# Side-chain swaps in a nanobody against an alphaproteobacterial lipoprotein

Target, a lipoprotein from Alphaproteobacteria: MEIAMKPYAAIALFTALSIIAGCAPSQERFLAAREVLRGSEKARQYALSACVKKLSSAKDLKAGAILMDTSEKRAPRLACSRIVEAIRSRRLQYSDLVKLEQGRITPEMVKMIQGR

Starting nanobody, numbered sequentially along the chain: DVQLVESGGGLVQAGGSLGLSCAASGTISRIIVMGWYRQAPGKQREMVATSIGGVLTRYADSAKGRFTISRDNAKNTVYLQMNSLKPEDTAVYYCNYLIPTRSGNINEYWGQGTQVTVSS

Backbone model:
């Protein structure tokens, strides 16, 4: 169990970090990450923690804080929790990642990151 | 209601420059995303430049180094300065604003477009 979960947790973490970097993972990796996040609280916590570390050092942290109407200190955890939950709950679809990679920002993406 | 009006399009020779502007009319709240998109004949509309929260600017690879987005929040206006224009920049250019409502929704507005034609 523990050995098998480590490879799956790494897959979920890598996929979440790719999304944060603005890169679309393959559809297969995205769907695998979703299933791992749906089935494992430990995987969700690993993905959240890694996401927070990545976003806390991001150059565009201020823009994210403004978009979410929160402080720069709070923004990484809020954004990361919302992204992980949106993947787990199927609110964030692979087609949204394709749009984001193409530079499209939709009202639905803004509402998701704002917790609406 | 909010209406977006683009201006500044026209015909220009390759290597030339053109400045686009987009002004929002009506009573509006803080604009959270302003952007420029373009659509060439037979192609999908694509992002050219976006300004997010007034602090993050993103450009398409084809625009980097040649185009500059800027905004005047007091006038609810976004600008696109286009330098070193190429025939492949020929397209209808559209501005796009995302504006929050009092109910917490986000409304999306598009201008009607302005034609930019770059002759060789």
């Amino acid at each position: 169990m523990e050995i098998a979960m480590k490879p799956y947790a790494a897959i979920a973490l890598f996929t979440a970090l790719s999304i944060i970097a603005g890169c679309a993972p393959s559809q297969e990796r995205f769907l695998a990450a979703r299933e791992v996040l749906r089935g494992s609280e430990k995987a969700r916590q690993y993905a959240l923690s890694a996401c927070v570390k990545k976003l806390s050092s991001a150059k565009d942290l201020k823009a994210g804080a403004i978009l979410m109407d929160t402080s720069e200190k709070r923004a990484p955890r809020l954004a990361c929790s919302r992204i992980v939950e949106a993947i787990r709950s199927r609110r964030l679809q692979y087609s949204d990642l394709v749009k984001l990679e193409q530079g499209r920002i939709t009202p639905e993406m803004v509402k998701m990151i704002q917790g609406r | 209601d909010v209406q977006l009006v683009e201006s500044g399009g026209g015909l220009v020779q390759a290597g030339g420059s053109l400045g686009l502007s987009c002004a929002a009319s009506g009573t509006i709240s803080r604009i959270i995303v302003m952007g420029w998109y373009r659509q060439a004949p037979g192609k999908q509309r694509e992002m050219v430049a976006t300004s997010i929260g007034g602090v993050l600017t993103r450009y398409a690879d084809s625009a980097k180094g040649r185009f500059t987005i800027s905004r005047d929040n007091a006038k609810n206006t976004v600008y696109l300065q286009m330098n070193s224009l190429k025939p492949e920049d020929t397209a209808v250019y559209y501005c796009n604003y995302l504006i929050p409502t009092r109910s917490g929704n986000i409304n999306e507005y598009w201008g009607q477009g302005t034609q930019v034609t770059v002759s060789s």

Every structure and outcome here was computed, and none rests on a binding measurement.

## 1. Positions 104 and 108

Swapping CDR3 glycine 104 to glutamine and glutamate 108 to proline gave a variant predicted to bind worse than the starting baseline. Gly104 had made a backbone hydrogen bond to target Arg116, while Glu108 had formed a salt bridge with target Arg104 and touched Pro107. Proline cannot supply that charge, but the variant had no reliable pose, and neither swap could be blamed individually.

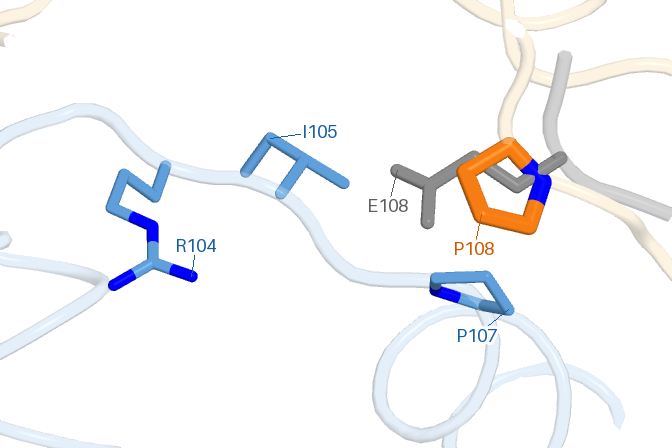
Glutamate 108 to proline near target Arg104 and Pro107, with the old side chain gray, the new one orange and target residues blue. Dashes in these pictures mark polar contacts in a single prediction; only those that persist from model to model count as bonds in the text.

## 2. Positions 52, 98 and 106

Isoleucine 52 to leucine in CDR2, with leucine 98 to isoleucine and isoleucine 106 to tyrosine in CDR3, was predicted to bind worse. The original side chains had together covered target Ile105, Pro107, Val110 and Lys111. No convincing placement emerged, so this largely hydrophobic surface may be sensitive to branching or bulk.

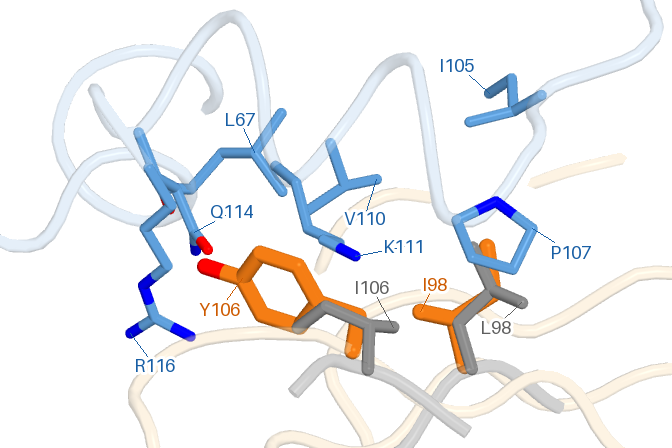
Isoleucine 106 to tyrosine and leucine 98 to isoleucine, overlaid on the earlier pose near target Ile105, Pro107 and Val110.

## 3. Positions 30, 56 and 98

The next variant changed arginine 30 to proline, leucine 56 to phenylalanine and leucine 98 to phenylalanine, and was predicted to bind worse. Arg30 in CDR1 had lacked a stable partner, Leu56 in CDR2 had rested on target Asp60 and Ala63, and Leu98 on target Ile105 and Pro107. With the pose uncertain, the cause was unresolved.

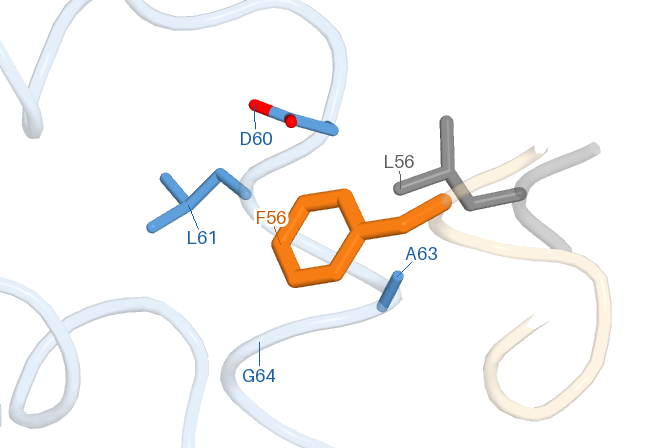
Leucine 56 to phenylalanine, overlaid on the earlier pose beside target Asp60 and Ala63.

## 4. Position 56

On its own, leucine 56 to phenylalanine was predicted to bind better and became the baseline. The ring met the same target residues, Asp60 and Ala63, perhaps covering them more fully, while the nanobody's Ile52 took over from Val55 in touching Ala63. The previous variant's trouble therefore probably involved position 30 or 98.

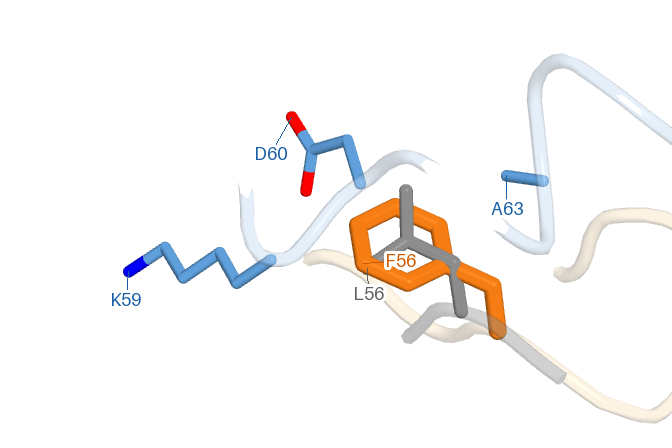
Leucine 56 to phenylalanine beside target Lys59, Asp60 and Ala63.

## 5. Position 104

Glycine 104 to glutamate left predicted binding about the same and was not kept. The hydrogen bond to target Arg116 survived, as suits a bond made through the backbone, but the new carboxylate found no salt bridge.

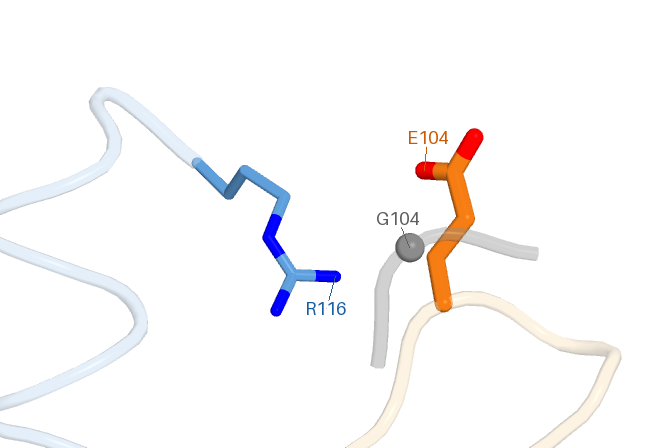
Glycine 104 to glutamate beside target Arg116.

## 6. Positions 33 and 58

With valine 33 to threonine in CDR1 and arginine 58 to lysine in CDR2, the nanobody was predicted to bind better, and both swaps entered the baseline. Arg58 had only grazed target Leu100 and Gly103, whereas Lys58 lay against Gly103 and hydrogen-bonded to the backbone of Glu101. Thr33 kept just a faint version of valine's contact with target Ile105, and Phe56 left target Asp60. Lysine's amine suits a backbone carbonyl, making it a plausible, though unisolated, source of the gain.

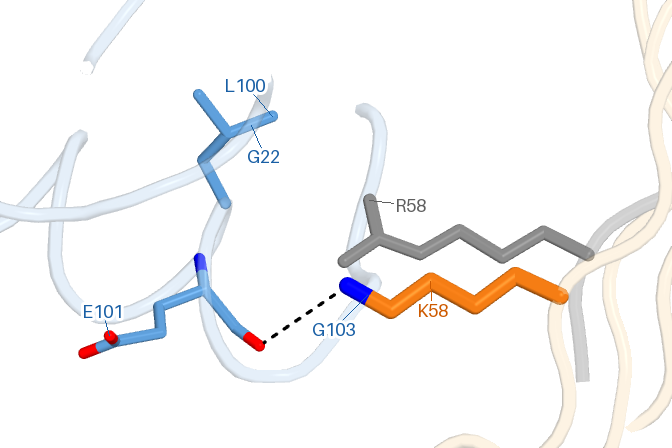
Arginine 58 to lysine near target Leu100, Glu101 and Gly103.

## 7. Positions 55, 104 and 106

A variant combining valine 55 to tryptophan, glycine 104 to glutamate and isoleucine 106 to tryptophan was predicted to bind far worse. Val55 in CDR2 had sat against target Lys62, Ala63 and Ile66, and Ile106 against target Pro107, Val110 and Lys111. No dependable pose remained. Since the glutamate had been tolerated earlier, one or both tryptophans were probably too bulky for these helical surfaces.

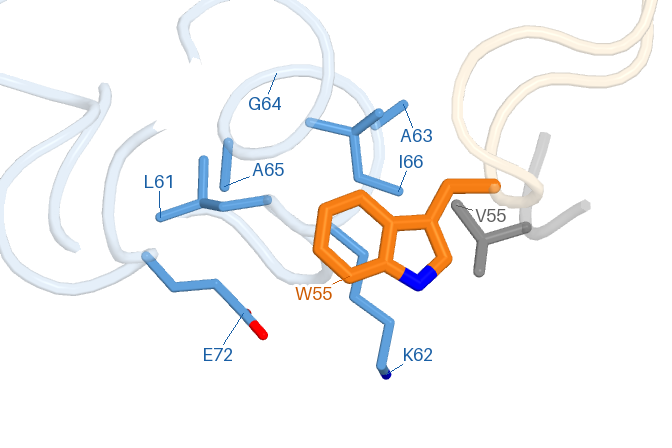
Valine 55 to tryptophan, overlaid on the earlier pose near target Lys62, Ala63 and Ile66.

## 8. Positions 56 and 58

Returning phenylalanine 56 to leucine while changing lysine 58 to valine made a variant predicted to bind worse. Valine, short and nonpolar, lost lysine's contacts with target Glu101 and Gly103. The nanobody shifted, and Leu56 spread from target Ala63 onto Lys62 and Ile66. New framework hydrogen bonds to target Gln102 apparently did not compensate, as Ile32 left target Leu67 and Ile52 left target Ile105.

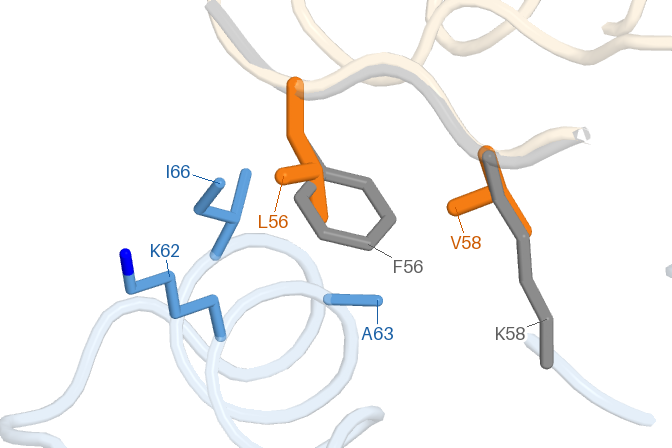
Lysine 58 to valine and phenylalanine 56 to leucine near target Lys62, Ala63 and Ile66, with the old binder overlaid on the new pose.

## 9. Positions 98 and 106

Leucine 98 to asparagine plus isoleucine 106 to serine was predicted to bind far worse, with no credible pose. Both original residues had touched target Pro107, with Leu98 also on Ile105 and Ile106 on Val110 and Lys111. Small polar replacements would be expected to cover this greasy patch poorly.

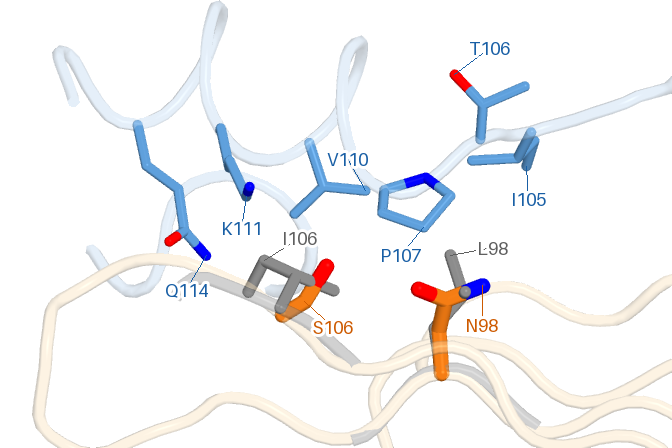
Leucine 98 to asparagine and isoleucine 106 to serine, overlaid on the earlier pose near target Ile105, Pro107 and Val110.

## 10. Positions 53, 55 and 56

Three CDR2 swaps, glycine 53 to leucine, valine 55 to proline and phenylalanine 56 to leucine, were together predicted to bind worse. In a shifted pose, Leu53 reached target Leu67, where glycine had merely brushed Ile66, and Leu56 moved to target Ala21 and Leu100. Pro55 gave up valine's hold on target Lys62, Ala63 and Ile66 for glancing contacts nearby. That loss, or proline's rigid backbone, may have outweighed the new packing.

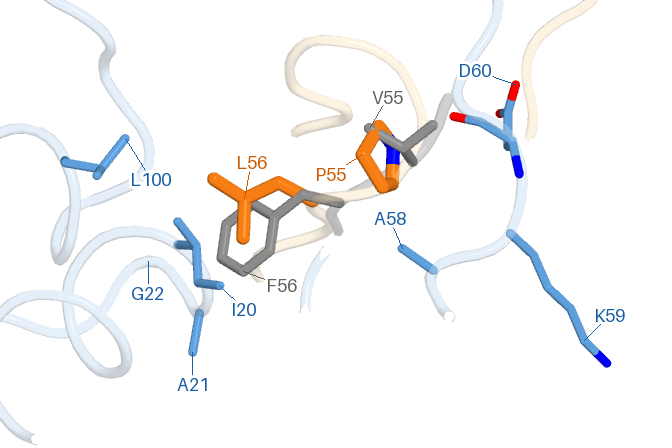
Valine 55 to proline and phenylalanine 56 to leucine near target Ala21, Asp60 and Leu100, with the old binder overlaid on the new pose.

## 11. Positions 106 and 108

Shortening isoleucine 106 to valine and glutamate 108 to aspartate produced a variant predicted to bind far worse. It could not be placed with confidence. Each swap preserved the chemistry but removed a carbon, suggesting that reach mattered, whether toward target Pro107, Val110 and Lys111 or for the salt bridge with target Arg104.

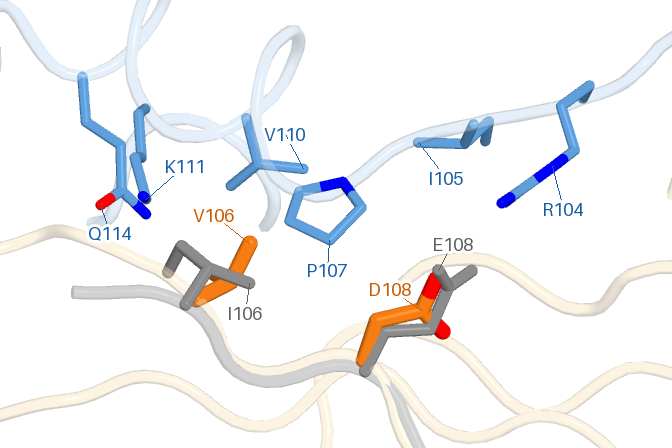
Isoleucine 106 to valine and glutamate 108 to aspartate, overlaid on the earlier pose near target Arg104, Pro107 and Val110.

## 12. Positions 53, 56 and 100

Glycine 53 to leucine, phenylalanine 56 to isoleucine and proline 100 to valine were jointly predicted to bind far better, and all joined the baseline. The pose shifted, putting Leu53 on target Ala63 and Leu67, while Ile56 left Ala63 for target Ile20, Ala21, Gly22 and Leu100. In CDR3, Val100 met target Gln114, where proline had had no lasting partner. Arg30 also settled on target Ile66 and Leu67, though some framework packing was lost. Broader nonpolar coverage probably explained the gain, but no single swap could claim it.

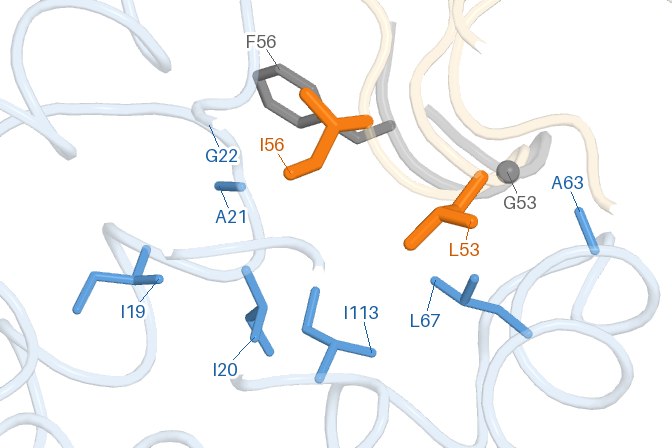
Phenylalanine 56 to isoleucine and glycine 53 to leucine near target Ile20, Ala21, Ala63 and Leu67, with the old binder overlaid on the new pose.

## 13. Positions 50 and 52

Changing threonine 50 to tyrosine and isoleucine 52 to tyrosine in CDR2 left the nanobody predicted to bind far worse. Thr50 had hydrogen-bonded to the backbone of target Gly103, and Ile52 had lain against Gly103 and Ile105. A glycine allows close approach, so the rings may have lacked room, although no trustworthy pose confirmed this.

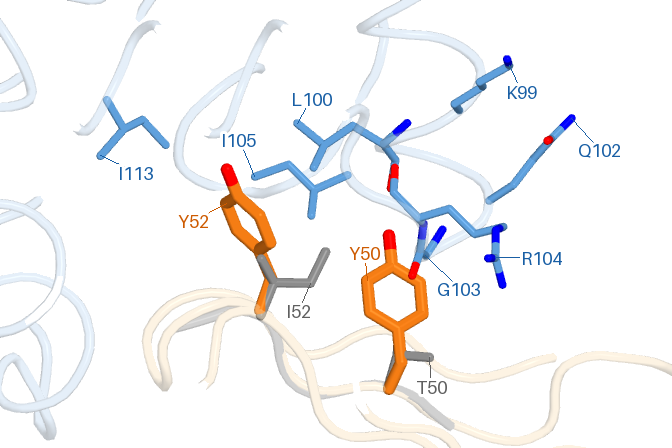
Isoleucine 52 to tyrosine and threonine 50 to tyrosine, overlaid on the earlier pose near target Gly103 and Ile105.

## 14. Positions 33, 56 and 100

The combination of threonine 33 to glycine, isoleucine 56 to valine and valine 100 to glutamate was predicted to bind far worse. As the pose shifted, Val56 abandoned the target patch around Ala21 and Leu100 for Asp60, and Gly33 lost threonine's light contacts. Arg30 also came off target Ile66 and Leu67. Glu100 traded packing on target Gln114 for a salt bridge with Arg116, which seemingly could not repay the lost hydrophobic contact.

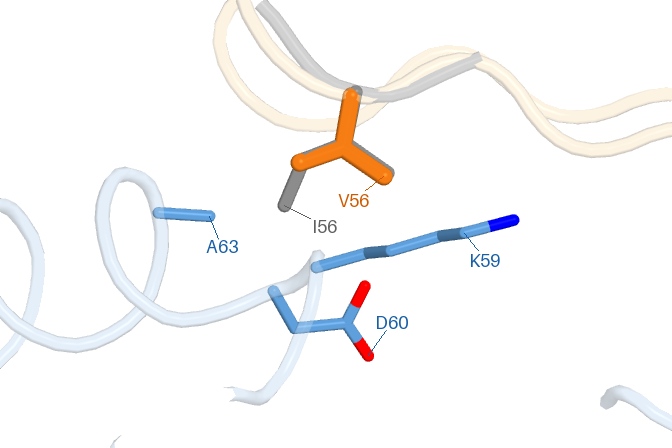
Isoleucine 56 to valine near target Asp60 and Ala63, with the old binder overlaid on the new pose.

## 15. Positions 53, 56 and 58

A variant carrying leucine 53 to lysine, isoleucine 56 to leucine and lysine 58 to valine was predicted to bind far worse. It docked differently, with Lys53 exchanging target Ala63 and Leu67 for a salt bridge to Asp69 and a hydrogen bond to the Ile66 backbone. Leu56 moved to target Lys62, Ala63 and Ile66. Val58 had no steady partner, whereas lysine had bonded to the backbone of target Gly22. Losing both CDR2 contacts around Gly22 may have undone the baseline's pose.

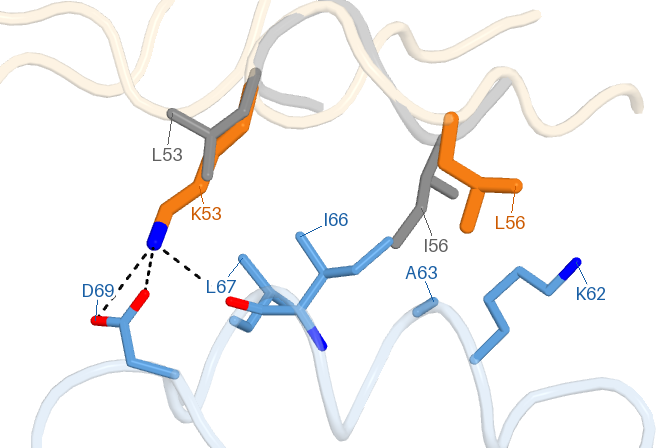
Isoleucine 56 to leucine and leucine 53 to lysine near target Ala63, Ile66 and Asp69, with the old binder overlaid on the new pose.

## 16. Position 50

Threonine 50 to glutamine was predicted to bind worse. Glutamine kept the backbone hydrogen bond and packing at target Gly103, and Lys58 gained a bond to the target's Glu101 backbone. However, Ile32, Ile52 and Ile56 lost target Val110, Gly103 and Leu100, respectively. The longer side chain may have eased its neighbors off the surface.

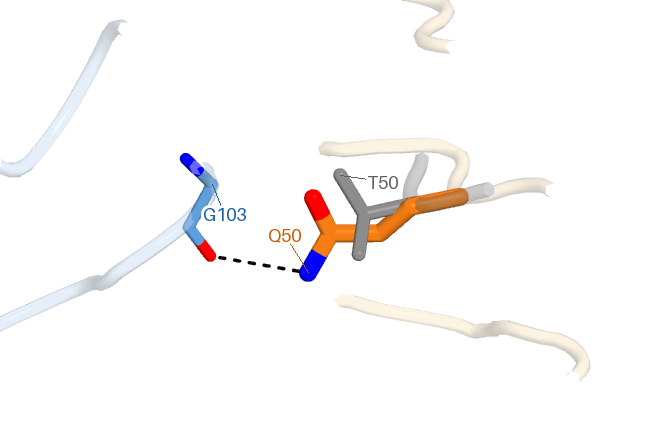
Threonine 50 to glutamine beside target Gly103.

## The resulting design and the target's preferences

The best design was variant 12, with a confidently modelled interface and predicted to bind far better than the start. It carried valine 33 to threonine, glycine 53 to leucine, leucine 56 to isoleucine, arginine 58 to lysine and proline 100 to valine.

Final nanobody: DVQLVESGGGLVQAGGSLGLSCAASGTISRIITMGWYRQAPGKQREMVATSILGVITKYADSAKGRFTISRDNAKNTVYLQMNSLKPEDTAVYYCNYLIVTRSGNINEYWGQGTQVTVSS

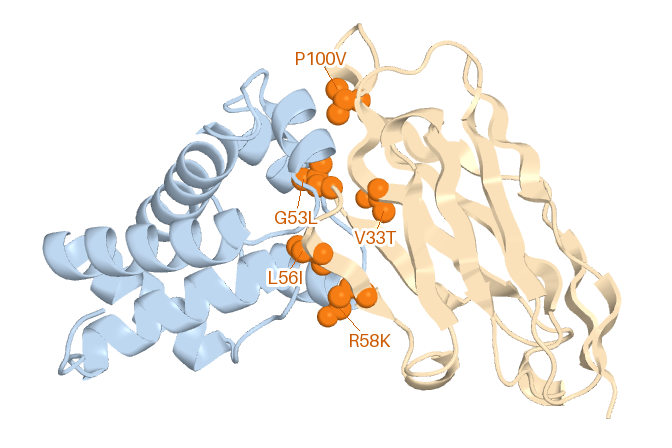
The final complex, with the target pale blue, the nanobody pale orange and side chains that differ from the start as orange spheres.

The predictions favored medium-sized aliphatic side chains over the target's nonpolar surfaces. These were Leu53 on target Ala63 and Leu67, Ile56 on target Ile20 to Gly22 and Leu100, Ile32 and Ile52 on target Ile105, and Ile106 on target Pro107, Val110 and Lys111. Val55 and Val100 added packing on target Leu55 and Gln114.

The favored polar groups had the right reach: compact Thr50 for the target's Gly103 backbone, long Lys58 for its Gly22 backbone, and Glu108, joined by Tyr37, for its Arg104. Position 104 reached target Arg116 through its backbone and gained nothing from glutamate.

The predictions argued against aromatic bulk at nanobody positions 50, 52, 55, 98 and 106, shortening 58, 106 or 108, and trading hydrophobic packing for a salt bridge. Most of these cautions came from combined swaps, so they are less certain for any one position.